# Substitutions in a minibinder against ubiquitin-conjugating enzyme E2 1

The target is ubiquitin-conjugating enzyme E2 1 from Mesangiospermae.

Target sequence: MSTPARKRLMRDFKRLQQDPPAGISGAPQDNNIMLWNAVIFGPDDTPWDGGTFKLSLQFSEDYPNKPPTVRFVSRMFHPNIYADGSICLDILQNQWSPIYDVAAILTSIQSLLCDPNPNSPANSEAARMYSESKREYNRRVRDVVEQSWTAD

Starting binder sequence: SRLERYIRRSKHLLRLMAKEPFFETLLKNFVRIMKRKIRKLSIKEVEKLFEAAYKEVEEIEKESPEKAEEMFEKLKELEEFAEELKKSQ

The predicted pose of the binder on its target:
Amino acid sequence: MSTPARKRLMRDFKRLQQDPPAGISGAPQDNNIMLWNAVIFGPDDTPWDGGTFKLSLQFSEDYPNKPPTVRFVSRMFHPNIYADGSICLDILQNQWSPIYDVAAILTSIQSLLCDPNPNSPANSEAARMYSESKREYNRRVRDVVEQSWTAD
Amino acid sequence: SRLERYIRRSKHLLRLMAKEPFFETLLKNFVRIMKRKIRKLSIKEVEKLFEAAYKEVEEIEKESPEKAEEMFEKLKELEEFAEELKKSQ
């Protein structure tokens, strides 16, 4: 029952409960500490403001030596987020470090919302809009924010 | 309008808290978000926001009475915050 990965996830959960980063919530699903639900709130005073974005995190027994698989459940429109909810983010790939915990992962994803990486396009339409028509991009983001409220 | 968006978001957050297992953390975020909205809204708009929020919690109470009790308690605290804030403005 108590593997190193599971012990680390219990510690990560305890830290997240005791000192949650602003706009970040998350917990293991019932009866499976290796599979989590999370919510990221869109940062204030940005086009993402008001958004309530659901994610899933799937851990392996190699955690924290390997990152979890993280996927948006909510529908997204962002240069670095694939249509299936997968996230193109360096710390979830080849820049992973065991020092990152669940709070750090979710905080980094929240920061990515407002700071797209032009070198990792996962959604070409979003990437093009971001670079060529910020006004149209922001309009599409606001649509996604409102969609996040209907996915109950 | 801004008020309509805030009402819709508030209703959604309340429903999310009713369904999700990480209720305590979501409740803390709800309080933080509500305080921010209260700072931006007029007294009359704040009253409408609370009216909508209380109505939603009454619906939640039908399915989750223990969570609804905590939500009511926090809404009462937020009303006290709002009254204090608007007195200083």
């Amino acid at each position: 029952m108590s593997t190193p990965a599971r012990k680390r996830l219990m510690r990560d959960f305890k830290r997240l409960q005791q000192d949650p980063p602003a706009g970040i919530s998350g917990a293991p699903q019932d009866n499976n500490i290796m599979l989590w639900n999370a919510v990221i709130f869109g940062p204030d005073d940005t086009p993402w403001d008001g958004g309530t974005f659901k994610l899933s995190l799937q851990f392996s027994e190699d955690y924290p030596n390997k990152p979890p698989t993280v996927r948006f459940v909510s529908r997204m429109f962002h240069p670095n987020i694939y249509a299936d909810g997968s996230i193109c983010l360096d710390i979830l790939q080849n820049q992973w470090s065991p020092i990152y915990d669940v709070a750090a992962i979710l905080t980094s994803i929240q920061s990515l919302l407002c700071d797209p990486n032009p070198n990792s396009p996962a959604n070409s339409e979003a990437a093009r809009m971001y670079s060529e028509s910020k006004r149209e991009y922001n309009r599409r983001v606001r649509d996604v924010v409102e969609q996040s409220w209907t996915a109950d | 309008s801004r008020l309509e968006r805030y009402i819709r978001r508030s209703k959604h957050l309340l429903r999310l808290m009713a369904k999700e297992p990480f209720f305590e953390t979501l409740l803390k975020n709800f309080v933080r978000i509500m305080k921010r909205k209260i700072r931006k809204l007029s007294i009359k708009e704040v009253e409408k926001l609370f009216e909508a929020a209380y109505k939603e919690v009454e619906e939640i109470e039908k399915e989750s009475p223990e969570k609804a009790e905590e939500m009511f308690e926090k809404l009462k605290e937020l009303e006290e915050f709002a009254e204090e804030l608007k007195k200083s403005q």

All structures and binding effects described here are computed predictions rather than laboratory measurements.

1. If R8T+R15H+T25V is made in the starting binder, predicted binding is poorer. The mutant cannot be placed reliably on the target. In the parent sequence, binder R8 forms a salt bridge with target E146 and lies against target W149, binder T25 meets target P20 and S25, and binder R15 has no lasting contact. Losing the salt bridge may hurt, but the substitutions are not tested separately.

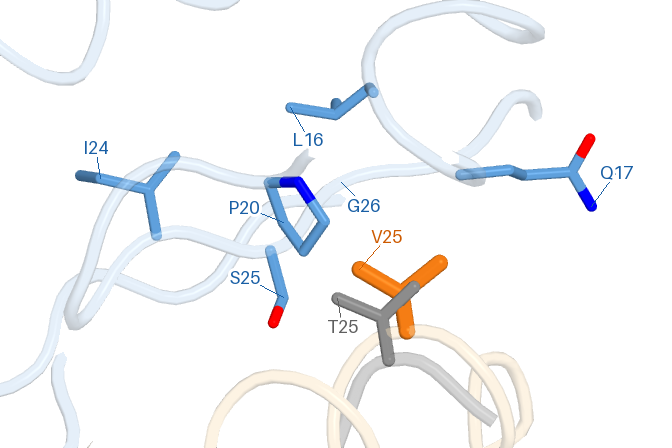
Binder T25V near target P20 and S25, with the old side chain gray, the new one orange and target residues blue. Here and below, any dashes link polar atoms that lie close in one sampled model; the discussion ignores those that don't recur across predictions.

2. In the R8E+L16V+L26K mutant, modelled recognition of the target is poorer, and no dependable binding mode emerges. On the parent structure, R8E would put an acid beside target E146, L16V would shorten a contact with target V39, and L26K would bring a charge against nonpolar target V39 and F41. Any of these could contribute.

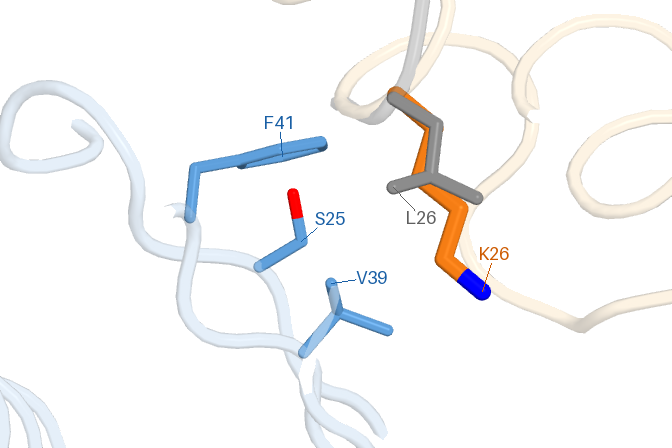
Binder L26K, overlaid on the parent pose, with target S25, V39 and F41.

3. If K19R+L26P+R36P is applied, binding is expected to go down. The mutant's placement is uncertain. Binder K19 has no stable partner in the parent sequence, whereas L26 covers target V39 and F41, and R36 pairs with target D44. Both prolines fall in helix 2 and may distort it, since proline cannot donate a backbone hydrogen bond.

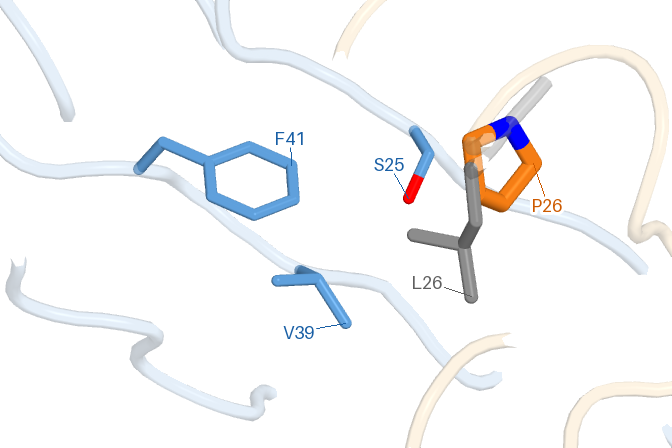
Binder L26P with target S25, V39 and F41.

4. If R36M is made, predicted binding is comparable. Methionine still rests against target D44 but cannot form the salt bridge. Binder N29 gains a hydrogen bond to the backbone of target I24, while binder H12 loses its bond to that of target S148. The salt bridge appears dispensable or compensated for. The starting binder remains the parent sequence.

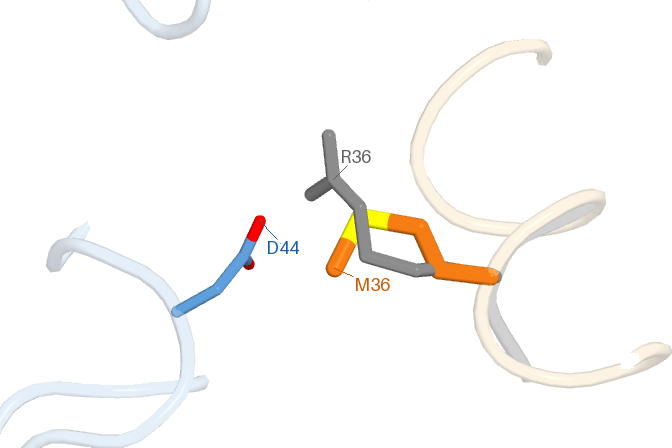
Binder R36M with target D44.

5. In the R9K+L26V+R36Y mutant, computed recognition is poorer, with no well-defined complex. In the parent sequence, binder R9 hydrogen-bonds to the backbone of target G50 and leans on target W149. Lysine may reproduce this poorly, valine may underfill the space of binder L26, and tyrosine cannot form a salt bridge with target D44. Their separate effects are unknown.

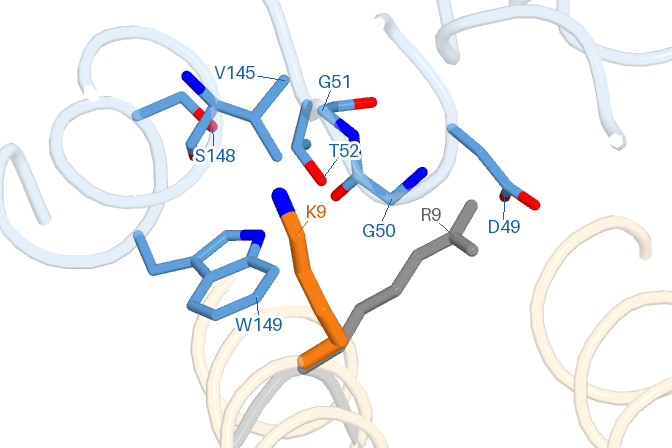
Binder R9K, overlaid on the parent pose, near target G50 and W149.

6. If E61K is applied, binding is predicted to go up. Binder position 61 lies in helix 3, and neither glutamate nor lysine there keeps a contact with the target, so the contacts do not explain the gain. E61K is carried forward into the parent sequence.

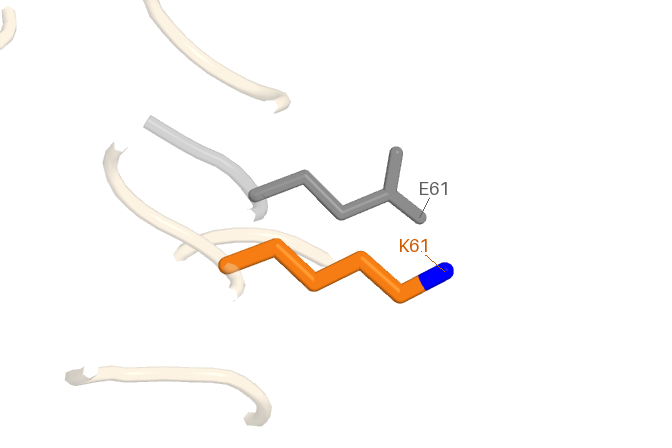
Binder E61K, with no target residue near enough to draw.

7. If L26W is made, binding is expected to be much poorer. Binder L26 fits against target S25, V39 and F41, on the surface of the target's strands, and the mutant finds no reliable position. Tryptophan is also hydrophobic, so its bulk or shape is the likely difficulty.

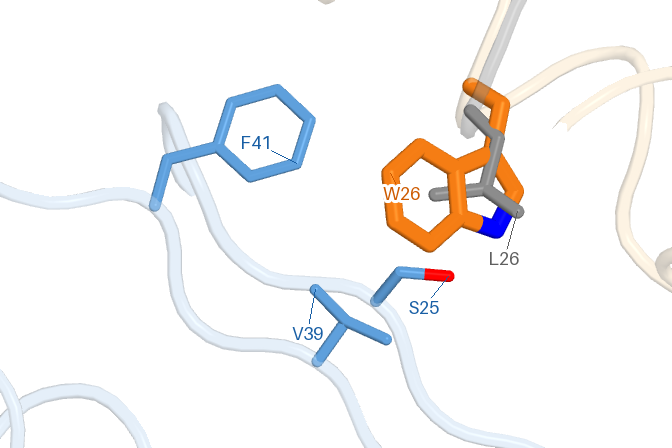
Binder L26W with target S25, V39 and F41.

8. In the L13H mutant, predicted recognition is poorer. Binder L13, in helix 1, contacts target F41 and T52 in the parent sequence, but the mutant complex is too uncertain to assign contacts. A polar imidazole is probably a worse partner than leucine for the phenyl ring of target F41.

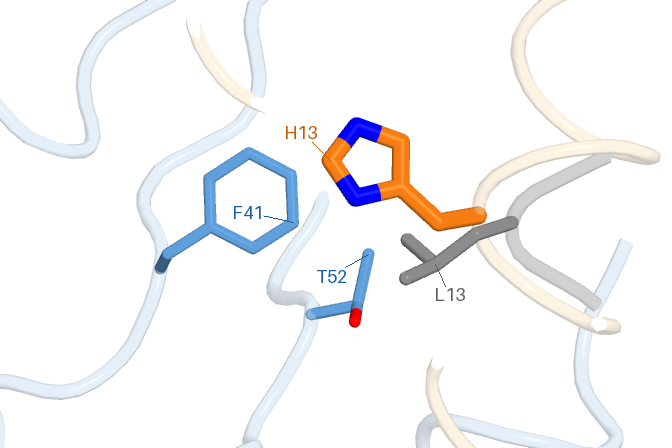
Binder L13H with target F41 and T52.

9. If F22L is applied, computed binding goes down sharply, leaving no convincing arrangement on the target. Binder F22 extends from a loop across target S25, G26, A27, N37 and V39. Small target residues such as G26 and A27 plausibly leave a shallow surface that a flat aromatic ring covers better than branched leucine.

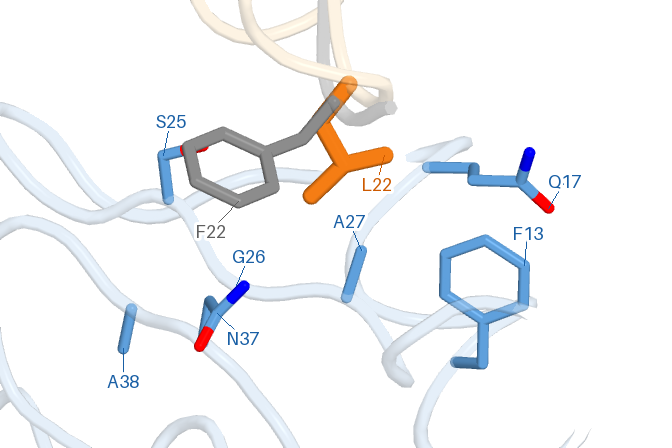
Binder F22L near target S25, G26, A27 and N37.

10. If L13F+P21M+R32W is made, predicted binding is much poorer. The mutant's contacts cannot be resolved. In the parent sequence, binder L13 meets target F41 and T52, binder P21 grazes target A27, and binder R32 forms a salt bridge with target D44. Crowding by larger side chains and loss of the charge pair are both possible causes.

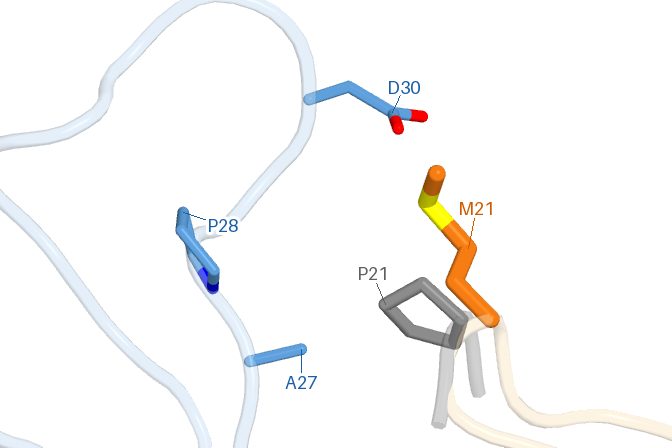
Binder P21M with target A27, P28 and D30.

11. In the H12S mutant, modelled recognition is about the same. Binder H12, in helix 1, contacts target T52 and W149 and hydrogen-bonds to the backbones of target S148 and W149. Serine retains only the packing and backbone bond with target W149, which may be enough. The substitution is not carried forward.

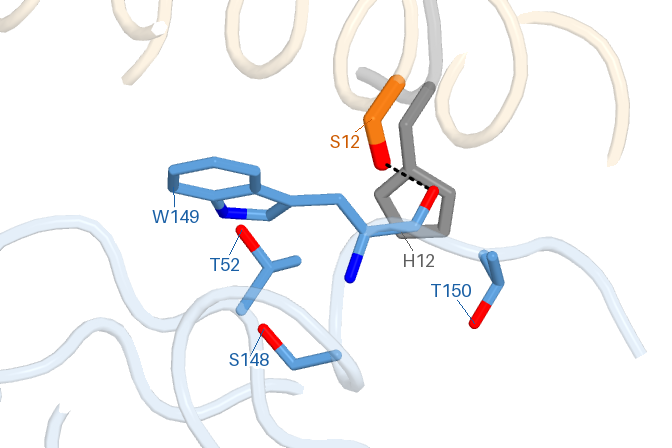
Binder H12S near target T52, S148 and W149.

12. If R9Q+T25S+N29Q is applied, binding is predicted to go up substantially. Binder Q9 preserves arginine's contacts with target G50 and W149. Binder S25 keeps threonine's hydrogen bond to target S25 but gives up contact with target P20. Where binder N29 bonds to the backbone of target G23, glutamine also reaches the backbones of target P21 and I24, lying against target G23 as well as F41. Elsewhere, binder K40 gains a salt bridge with target D45, and binder L16 loses its packing against target V39. The longer amide at position 29 is a plausible contributor, although no mutant isolates it. All three substitutions join E61K in the parent sequence.

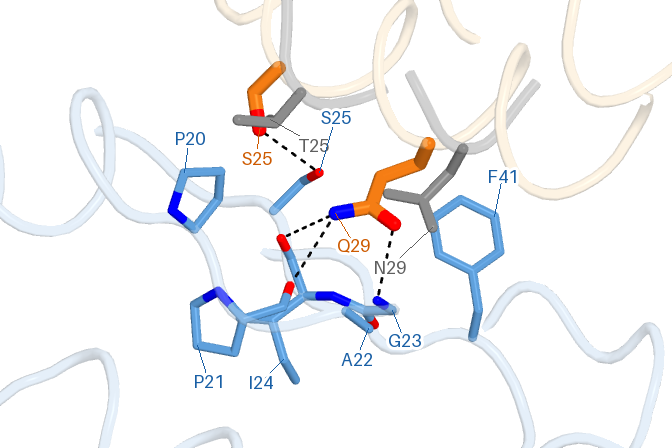
Binder T25S+N29Q near target P21, G23, I24, S25 and F41.

13. If L26H is made, binding is expected to be much poorer. Histidine hydrogen-bonds to target S25 and still touches target F41, but loses leucine's contact with target V39. Binder Q29 loses its backbone bonds to target P21 and G23. Binder H12 trades its bond to target S148 for one to target T52, which binder L16 now also contacts. The new interactions apparently cannot make up for leucine's nonpolar fit.

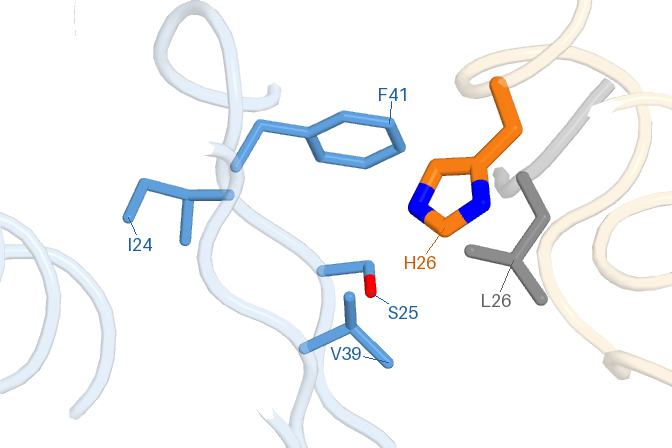
Binder L26H with target I24, S25, V39 and F41.

14. In the K40G mutant, computed recognition is poorer. The salt bridge from binder K40 to target D45 disappears and glycine supplies no lasting contact, although binder F22 gains one with target A38. The cost may come from the missing charge pair, from glycine loosening helix 2, or both.

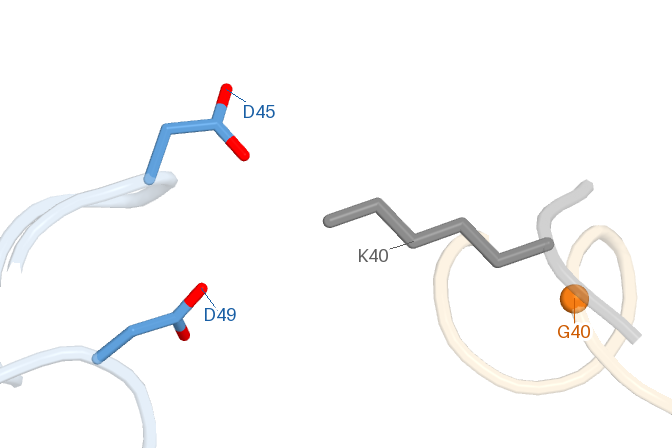
Binder K40G with target D45 and D49.

15. If L13K+L16I+L26P is applied, predicted binding goes down steeply, and no trustworthy complex results. In the parent sequence, binder L13 and L26 both contact target F41, while binder L16 only brushes target V39, T52 and K54. A charge beside target F41 and a proline in helix 2 look more disruptive than isoleucine, but their effects cannot be separated.

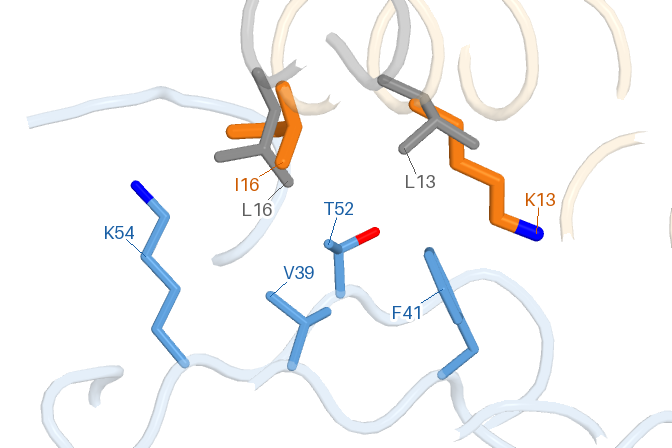
Binder L13K+L16I with target V39, F41, T52 and K54.

16. If P21N is made, binding is expected to be better. In the parent sequence, binder P21 sits in a loop and makes only glancing contact with target D30. Asparagine hydrogen-bonds to target D30 and to the backbone of target P28, so the gain probably comes from supplying donors that proline lacks. P21N is carried forward.

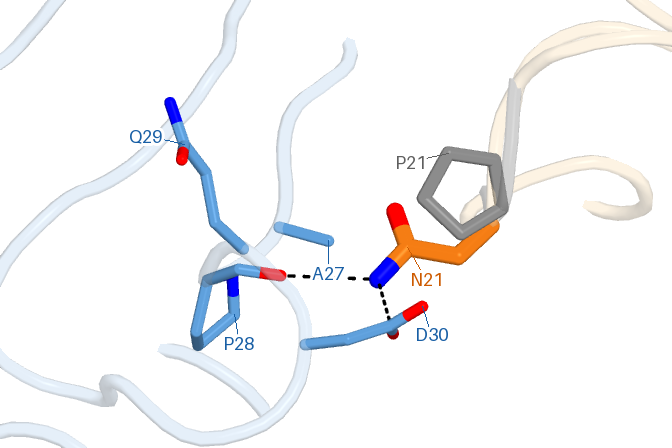
Binder P21N with target A27, P28, Q29 and D30.

The best design overall carries R9Q+P21N+T25S+N29Q+E61K. It has a confidently modelled interface and is predicted to bind far better than the starting binder.

Final binder sequence: SRLERYIRQSKHLLRLMAKENFFESLLKQFVRIMKRKIRKLSIKEVEKLFEAAYKEVEEIKKESPEKAEEMFEKLKELEEFAEELKKSQ

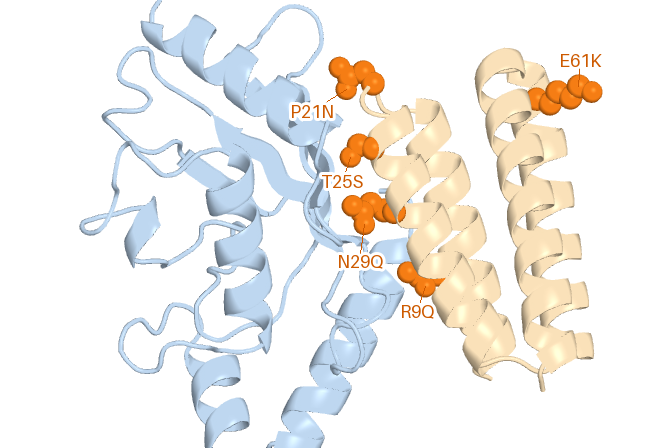
The whole final complex, with the target pale blue, the binder pale orange and side chains that differ from the start as orange spheres.

The predictions favor a closely fitted hydrophobic center: an aromatic ring at binder position 22 over target G26, A27 and V39, leucine at 26 against target V39 and F41, and leucine at 13 against target F41. Binder L16 and I33 extend this surface in the final model.

Around that center, they favor neutral hydrogen-bonding side chains. These are binder N21, facing target P28 and D30, and binder Q9, S25 and Q29, supported only as a group, with the glutamines bonding to target backbone. Lysine is favored over glycine at binder position 40, opposite target D45, and over glutamate at 61, for reasons that remain unclear. Binder R5 and R8 engage target E146 and W149, though neither is tested alone. Binder position 12 tolerates serine, and 36 tolerates methionine.

The predictions argue against replacing binder F22 with leucine, putting histidine at 13 or 26, or enlarging 26 to tryptophan. Charges in the hydrophobic center and prolines in helix 2 also look best avoided, although that evidence comes only from combined substitutions.